Nanobody design against a bacterial Rieske domain-containing protein

Target sequence: MAGFVPVLTTPELGPGEMREVHAHGRDLLLVNVGQTYYALDARCPDDGTNLAREGRLTGTVLLCPRDDSAFEVRTGERLAPAGRPPLGRYAIRVEENTIAVGPRLS

Starting nanobody, numbered sequentially along the chain: DVQLVESGGGLVQPGGSLRLSCAASESIASANYMAWYRQGPGEQRELVAVIFKNGLADYADSVKGRFTISRDNAKNMVYLLMSNLRPEDTAVYYCNRKGLGPWGQGTQVTVSS

All structures and binding outcomes here are computed predictions, with no affinity measurements behind them.

1. What does Asn32Asp + Lys98Arg + Gly99Trp do to the starting nanobody? Predicted affinity is essentially unchanged, so the starting sequence remains the working design. In CDR1, Asp32 replaces a hydrogen bond to target Asp68 with a close approach of like charges. In CDR3, Arg98 keeps the salt bridge to Asp68, and Trp99 trades a backbone hydrogen bond to target Arg56 for packing against Arg56 and Pro65. Gains and losses may cancel.

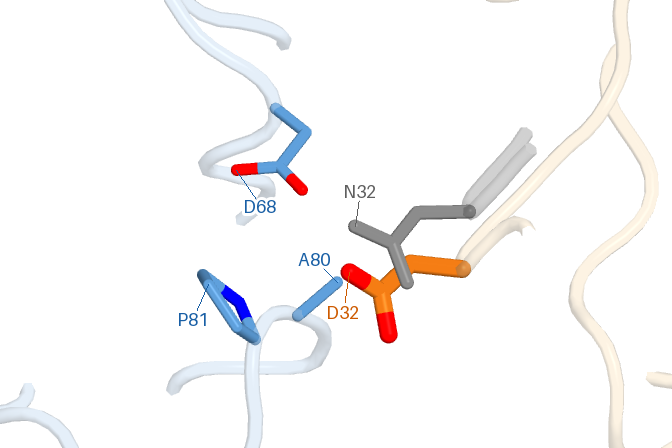
Asn32Asp near target Asp68, Ala80 and Pro81, with the old side chain gray, the new one orange and target residues blue. Here and below, any dashes link polar atoms that lie close in one sampled model; some don't hold up in repeat predictions, and the text doesn't count them.

2. How does Lys98Arg + Gly99Trp + Leu100His, all in CDR3, fare? Predicted affinity decreases, and the design is dropped. The original loop touches target Pro65 through Lys98 and Leu100, pairs Lys98 with Asp68, and hydrogen-bonds to Arg56 through Gly99. The variant has no reliable pose, so contacts cannot identify the cause.

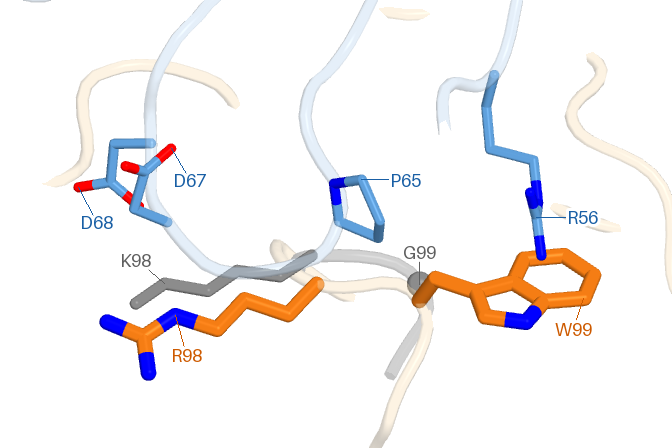
Lys98Arg + Gly99Trp with target Arg56, Pro65, Asp67 and Asp68.

3. What follows from Asn32Arg + Val50Leu + Asp58His, in CDR1 and CDR2? The design is predicted to bind far more weakly and is discarded. Val50 normally rests on the target strand bearing Thr58, Val61 and Leu63, while Asp58 hydrogen-bonds to the backbone of target Thr60 and Val61. Larger side chains might crowd this surface, but the new pose is too uncertain to tell.

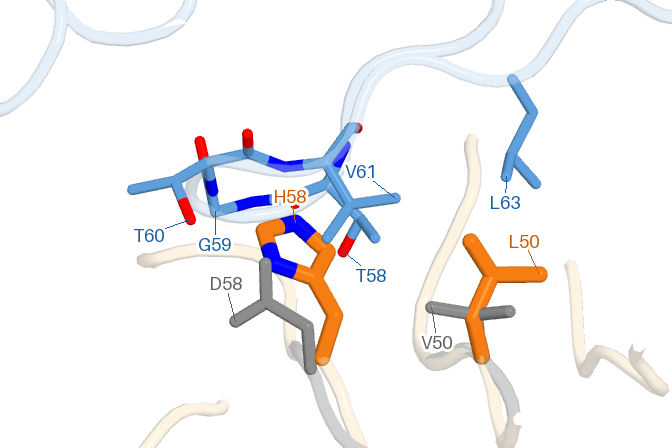
Asp58His + Val50Leu overlaid on the working design's pose, beside target Thr58, Thr60, Val61 and Leu63.

4. What is the effect of Tyr59Met in CDR2? The predicted effect is positive, and Met59 enters the working design. Tyr59 forms a backbone-to-backbone hydrogen bond with target Gly59, whereas the flexible methionine only grazes target Thr58 and Gly59. These contacts do not explain the gain.

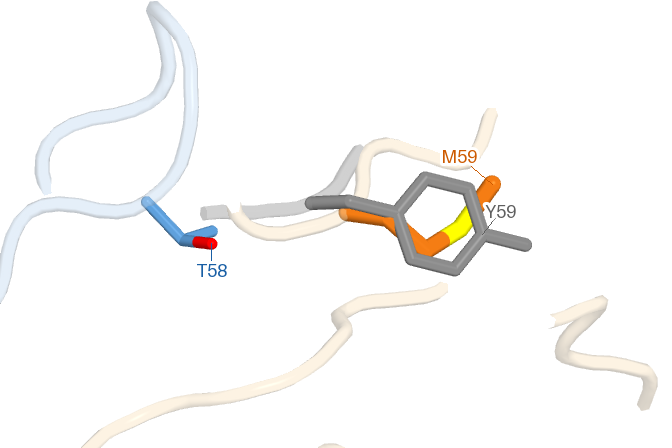
Tyr59Met beside target Thr58.

5. How does the working design respond to Asn32Phe + Lys98Ile + Gly99Asn? Predicted affinity decreases sharply, and none of these replacements is kept. Asn32 and Lys98 both contact target Asp68, and their hydrophobic substitutes can offer its carboxylate neither a side-chain hydrogen bond nor a positive charge. That is a plausible cost, although Gly99 also changes and the variant cannot be placed with confidence.

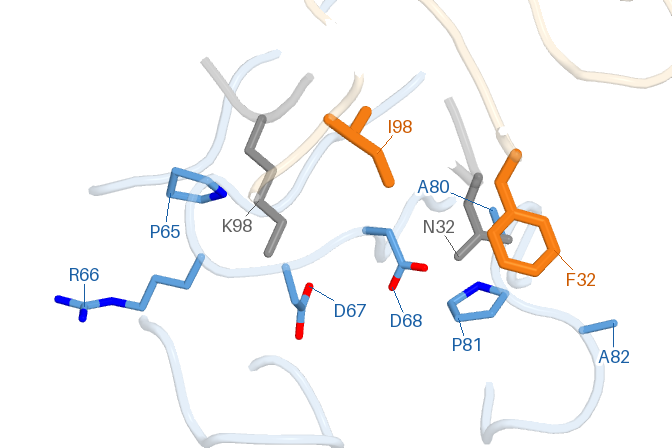
Asn32Phe + Lys98Ile with target Asp67, Asp68, Ala80 and Pro81.

6. What happens with Phe52Ile + Asp58Glu + Lys98Tyr? The modelled interface deteriorates, so the working design stands. The Phe52 ring in CDR2 spans a hydrophobic patch of target Val61, Ala70, Leu79 and Ala80, while isoleucine reaches only Leu79. Glu58 loses the hydrogen bond to the target's Thr60 backbone, and Tyr98 touches Asp68 but no longer Asp67. Any of these losses could contribute.

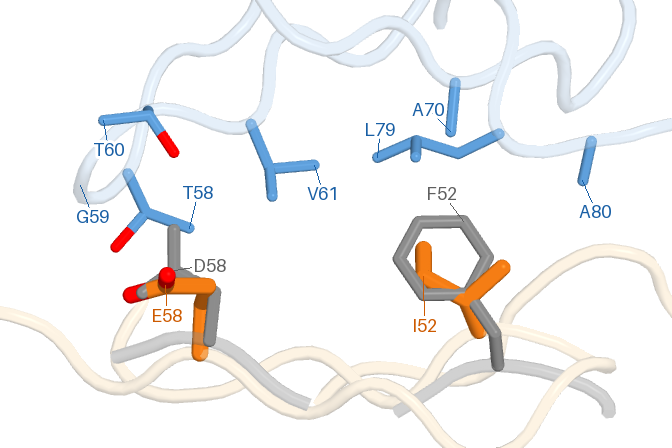
Asp58Glu + Phe52Ile with target Thr60, Val61, Ala70, Leu79 and Ala80.

7. How does Asp58Ser + Leu100His compare? It is predicted to bind more weakly and is set aside. Ser58 still touches target Val61, but its hydrogen bond goes to the backbone of target Thr58 instead of Thr60. His100 exchanges leucine's packing on target Pro65 for a hydrogen bond to that residue's backbone. Lost nonpolar contact may matter, but neither replacement is isolated.

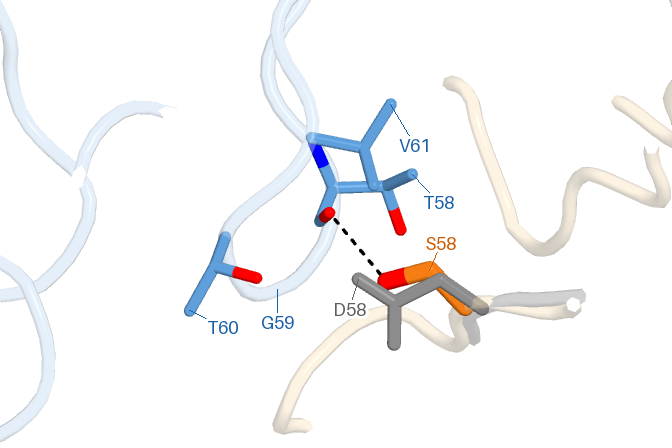
Asp58Ser beside target Thr58, Gly59, Thr60 and Val61.

8. What does Lys98Arg + Gly99Trp do alongside Met59? The predicted effect is negative, and the pair is not adopted. Lys98 lies against target Asp67 and Asp68, but Arg98 only brushes Arg66 and Asp67. Trp99 again covers target Arg56 and Pro65 at the expense of glycine's backbone hydrogen bond, which may be too little compensation.

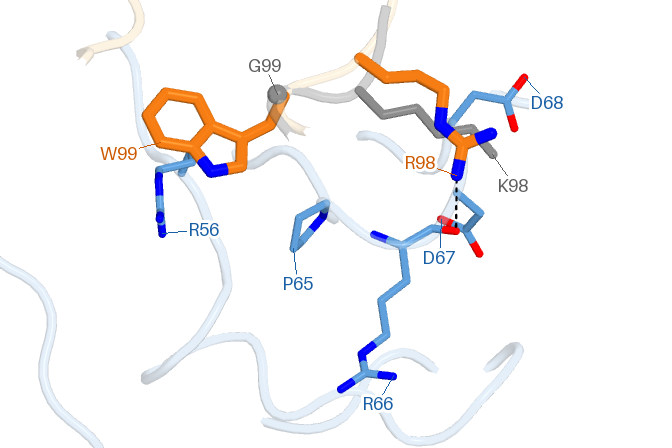
Lys98Arg + Gly99Trp with target Arg56, Pro65, Arg66, Asp67 and Asp68.

9. What comes of Gly99Trp + Leu100His + Gly101Ala in CDR3? Predicted affinity increases, and all three join the working design. Trp99 lays its broad ring against target Arg56 and Pro65. His100 keeps leucine's contact with Pro65, adds a backbone-to-backbone hydrogen bond to it, and reaches target Arg66. Position 101 makes no lasting contact before or after, though alanine may stiffen the loop. The credit belongs to the combination.

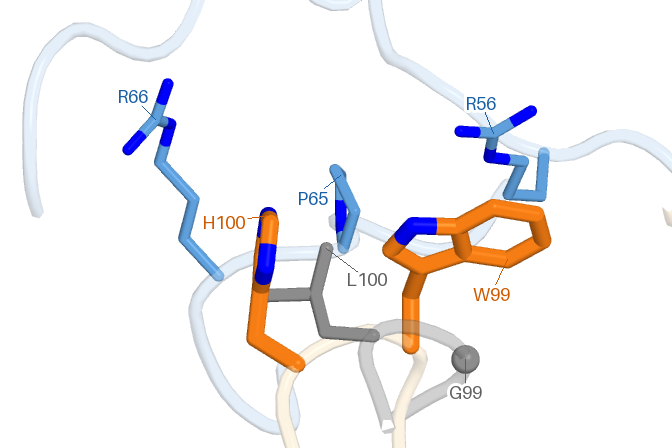
Leu100His + Gly99Trp with target Arg56, Pro65 and Arg66.

10. What does Asn32Asp do on its own? The modelled interface deteriorates greatly, so Asn32 stays. The asparagine amide hydrogen-bonds to target Asp68, whereas aspartate loses that residue and retains only Ala80. The binder's His100 also loses its backbone bond to target Pro65, and Lys98 leaves Asp67. In this setting, charge repulsion may unsettle the wider interface.

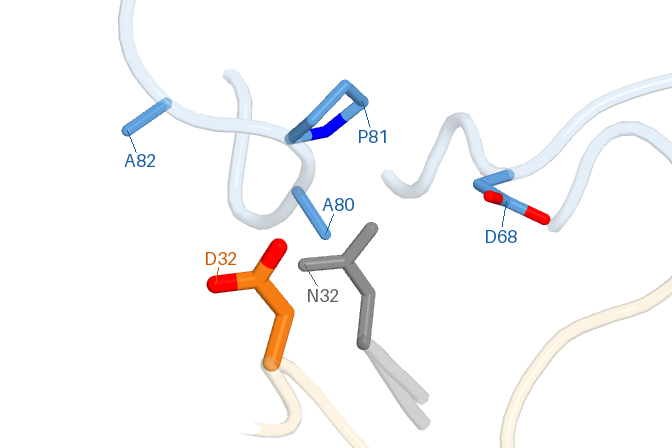
Asn32Asp near target Asp68, Ala80, Pro81 and Ala82.

11. How does Asn32Asp + Tyr33Phe + Asp58Thr fare? Predicted affinity decreases steeply, and the working design is retained. Asp32 again gives up the hydrogen bond to target Asp68, and its CDR1 neighbor Phe33, lacking a hydroxyl, loses target Ala70. Threonine at 58 bonds to the target's Thr58 backbone but forfeits aspartate's bonds along the Gly59 to Val61 backbone. New hydrogen bonds from CDR3 apparently cannot compensate.

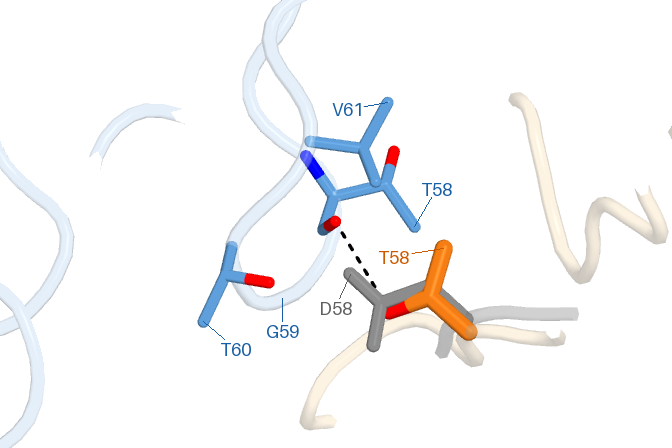
Asp58Thr beside target Thr58, Gly59, Thr60 and Val61.

12. What is the result of Met59Tyr, which restores the original residue? The design is predicted to bind more weakly, so methionine remains. Both residues now make the same backbone hydrogen bond with target Gly59. The preference agrees with design 4, but direct contacts still offer no reason for it.

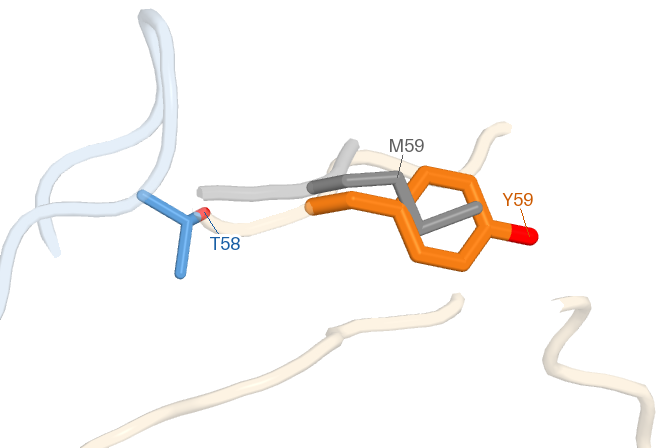
Met59Tyr beside target Thr58.

13. What does Asp58Ser + Lys98Arg bring? The modelled interface improves, and this becomes the working design. Ser58 trades aspartate's hydrogen-bond network for a bond to the target's Thr58 backbone, while Arg98 touches target Asp67 as lysine does. The binder's Val48 gains a backbone hydrogen bond to target Thr58, and Val50 gains contact there, suggesting a closer fit. Both replacements appear in earlier designs with lower predicted affinity, so context seems to matter.

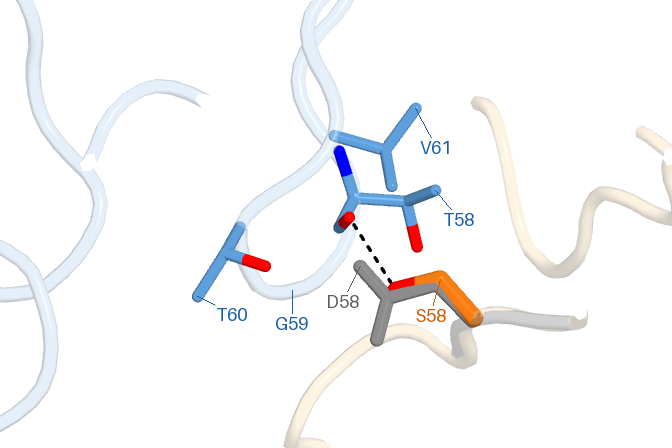
Asp58Ser with target Thr58, Gly59, Thr60 and Val61.

14. How does Tyr33Ile + Ser58Thr + Met59Phe compare? The predicted effect is negative, and nothing is carried forward. Tyr33 touches target Leu63, Asp68 and Ala70 and hydrogen-bonds to the Cys64 backbone; the shorter isoleucine keeps only Leu63. The new threonine loses serine's hydrogen bond, and the backbone bond from position 59 shifts from target Gly59 to Thr58. A new salt bridge from the binder's Arg97 to Asp68 seems insufficient to offset this.

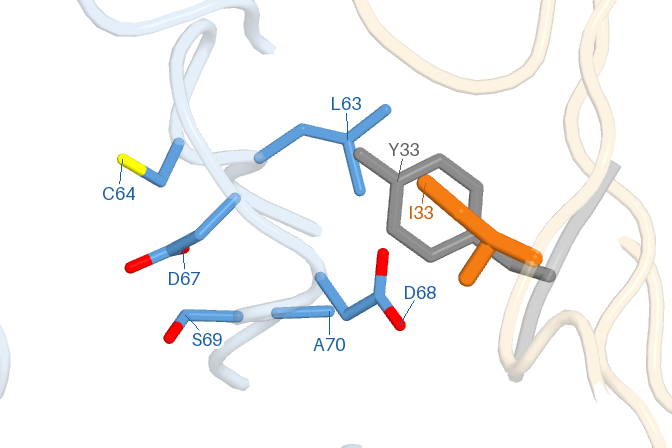
Tyr33Ile with target Leu63, Cys64, Asp68 and Ala70.

15. What happens with Asn32Thr? Predicted affinity decreases, and asparagine is kept. Threonine still touches target Asp68 but loses the hydrogen bond to it, along with contact with Ala80 and Pro81. The short, branched side chain probably lacks the reach to serve both sides of this site.

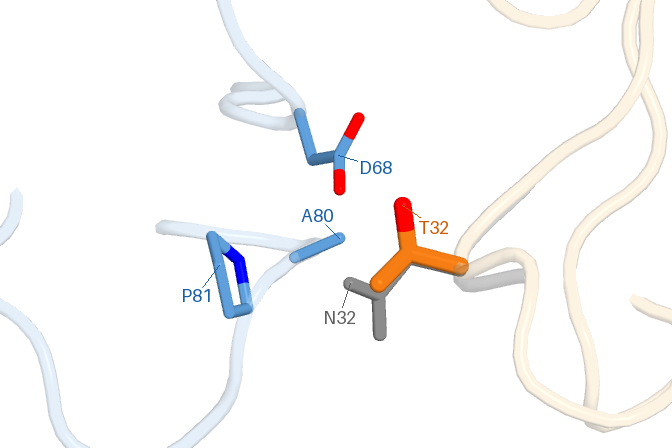
Asn32Thr near target Asp68, Ala80 and Pro81.

16. What is the effect of Asn32Lys + Val50Tyr? The design is predicted to bind much more weakly and is abandoned. Lysine might seem a natural partner for target Asp68, but it replaces an existing hydrogen bond, and tyrosine may be too large for valine's place against target Thr58, Val61 and Leu63. Without a dependable pose, both ideas remain conjecture.

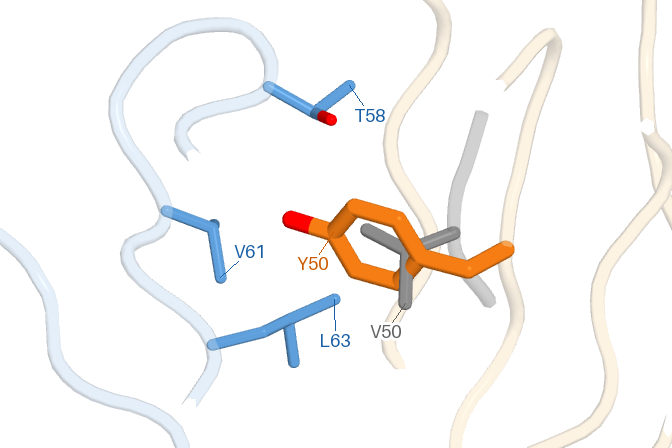
Val50Tyr with target Thr58, Val61 and Leu63.

17. What follows from Val50Asn + Met59Lys + Trp99Glu? The predicted effect is strongly negative, leaving the working design as it is. Asparagine brings a polar amide to the largely nonpolar site at target Val61 and Leu63, lysine adds charge near target Gly59, and glutamate removes the ring covering Arg56 and Pro65. Lost hydrophobic packing is a reasonable guess, though no trustworthy pose emerges.

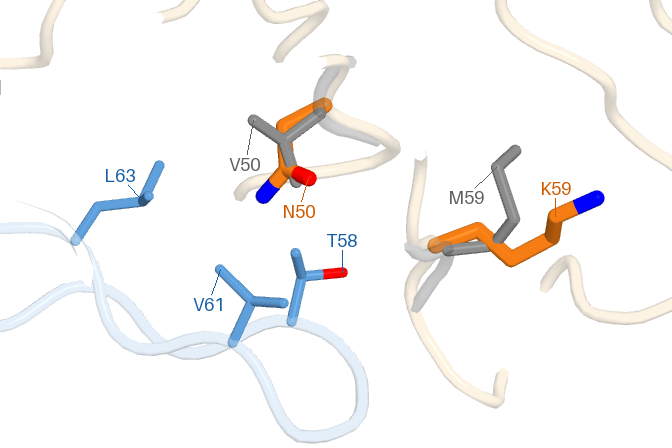
Val50Asn + Met59Lys overlaid on the working design's pose, near target Thr58, Val61 and Leu63.

18. How does Ala31Val + Asn32Asp + Ala57Thr fare? Predicted affinity increases, and the working design takes all three. Positions 31 in CDR1 and 57 in CDR2 have no stable target contact before or after. Asp32 keeps asparagine's packing on target Ala80 and Pro81 but swaps the Asp68 hydrogen bond for a like-charge approach. Meanwhile, the binder's Arg97 gains a salt bridge to Asp68. Nearby positive charge may make Asp32 tolerable here, unlike in design 10, but no single replacement can be credited.

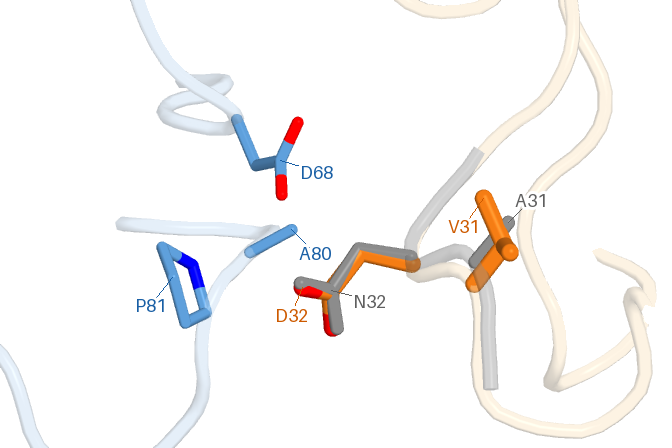
Asn32Asp + Ala31Val near target Asp68, Ala80 and Pro81.

19. What does Asp32Glu + Leu56Tyr + Trp99Phe do? Predicted affinity holds about level, so the working design is unchanged. Glu32 packs against target Asp68, Ala80 and Pro81, and Phe99 preserves tryptophan's contacts with target Arg56 and Pro65, suggesting that a smaller ring can serve. In CDR2, Tyr56 turns leucine's packing on target Leu79 into glancing contacts with Leu79 and nearby residues.

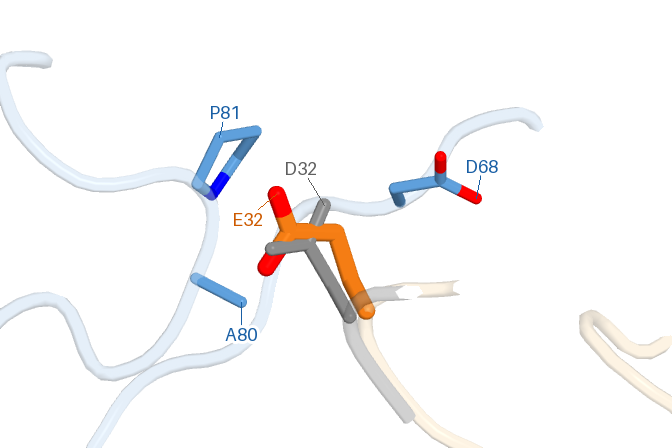
Asp32Glu near target Asp68, Ala80 and Pro81.

Design 18 is the best overall. It is predicted to bind far more tightly than the starting nanobody, with moderate confidence in its modelled interface. It carries Ala31Val + Asn32Asp + Ala57Thr + Asp58Ser + Tyr59Met + Lys98Arg + Gly99Trp + Leu100His + Gly101Ala.

Final sequence: DVQLVESGGGLVQPGGSLRLSCAASESIASVDYMAWYRQGPGEQRELVAVIFKNGLTSMADSVKGRFTISRDNAKNMVYLLMSNLRPEDTAVYYCNRRWHAPWGQGTQVTVSS

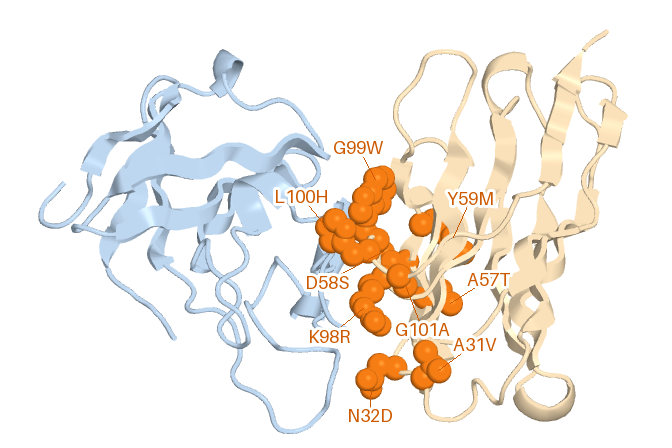
The final complex, with the target pale blue, the binder pale orange and side chains that differ from the start shown as orange spheres.

Along the target's Thr58 to Leu63 stretch, the predictions favor compact hydrophobic packing from the binder's framework Leu47 and from Val50. Hydrogen bonds come from a small polar Ser58 and the backbones of Val48, Met59 and Ala60, and methionine is preferred to tyrosine at 59. The binder's aromatic Tyr33 and Phe52, helped by Leu56, cover the patch around target Leu63, Ala70 and Leu79.

At the target's Pro65 to Asp68 loop, the predictions favor an aromatic ring at binder position 99 against Pro65 and nearby Arg56, His100 against Pro65 and Arg66, and positive charge from Arg97 and Arg98, both of which pair with Asp68 in the final model. Binder position 32 suits a polar side chain that reaches target Ala80 and Pro81: asparagine, or an acid in the final design's surroundings.

The predictions argue against introducing Asp32 alone or shortening that residue to threonine. With less certainty, because these replacements come in groups, they also disfavor larger or polar residues at 50, loss of the rings at 33, 52 or 99, bulky or basic residues at 32, and uncharged residues at 98.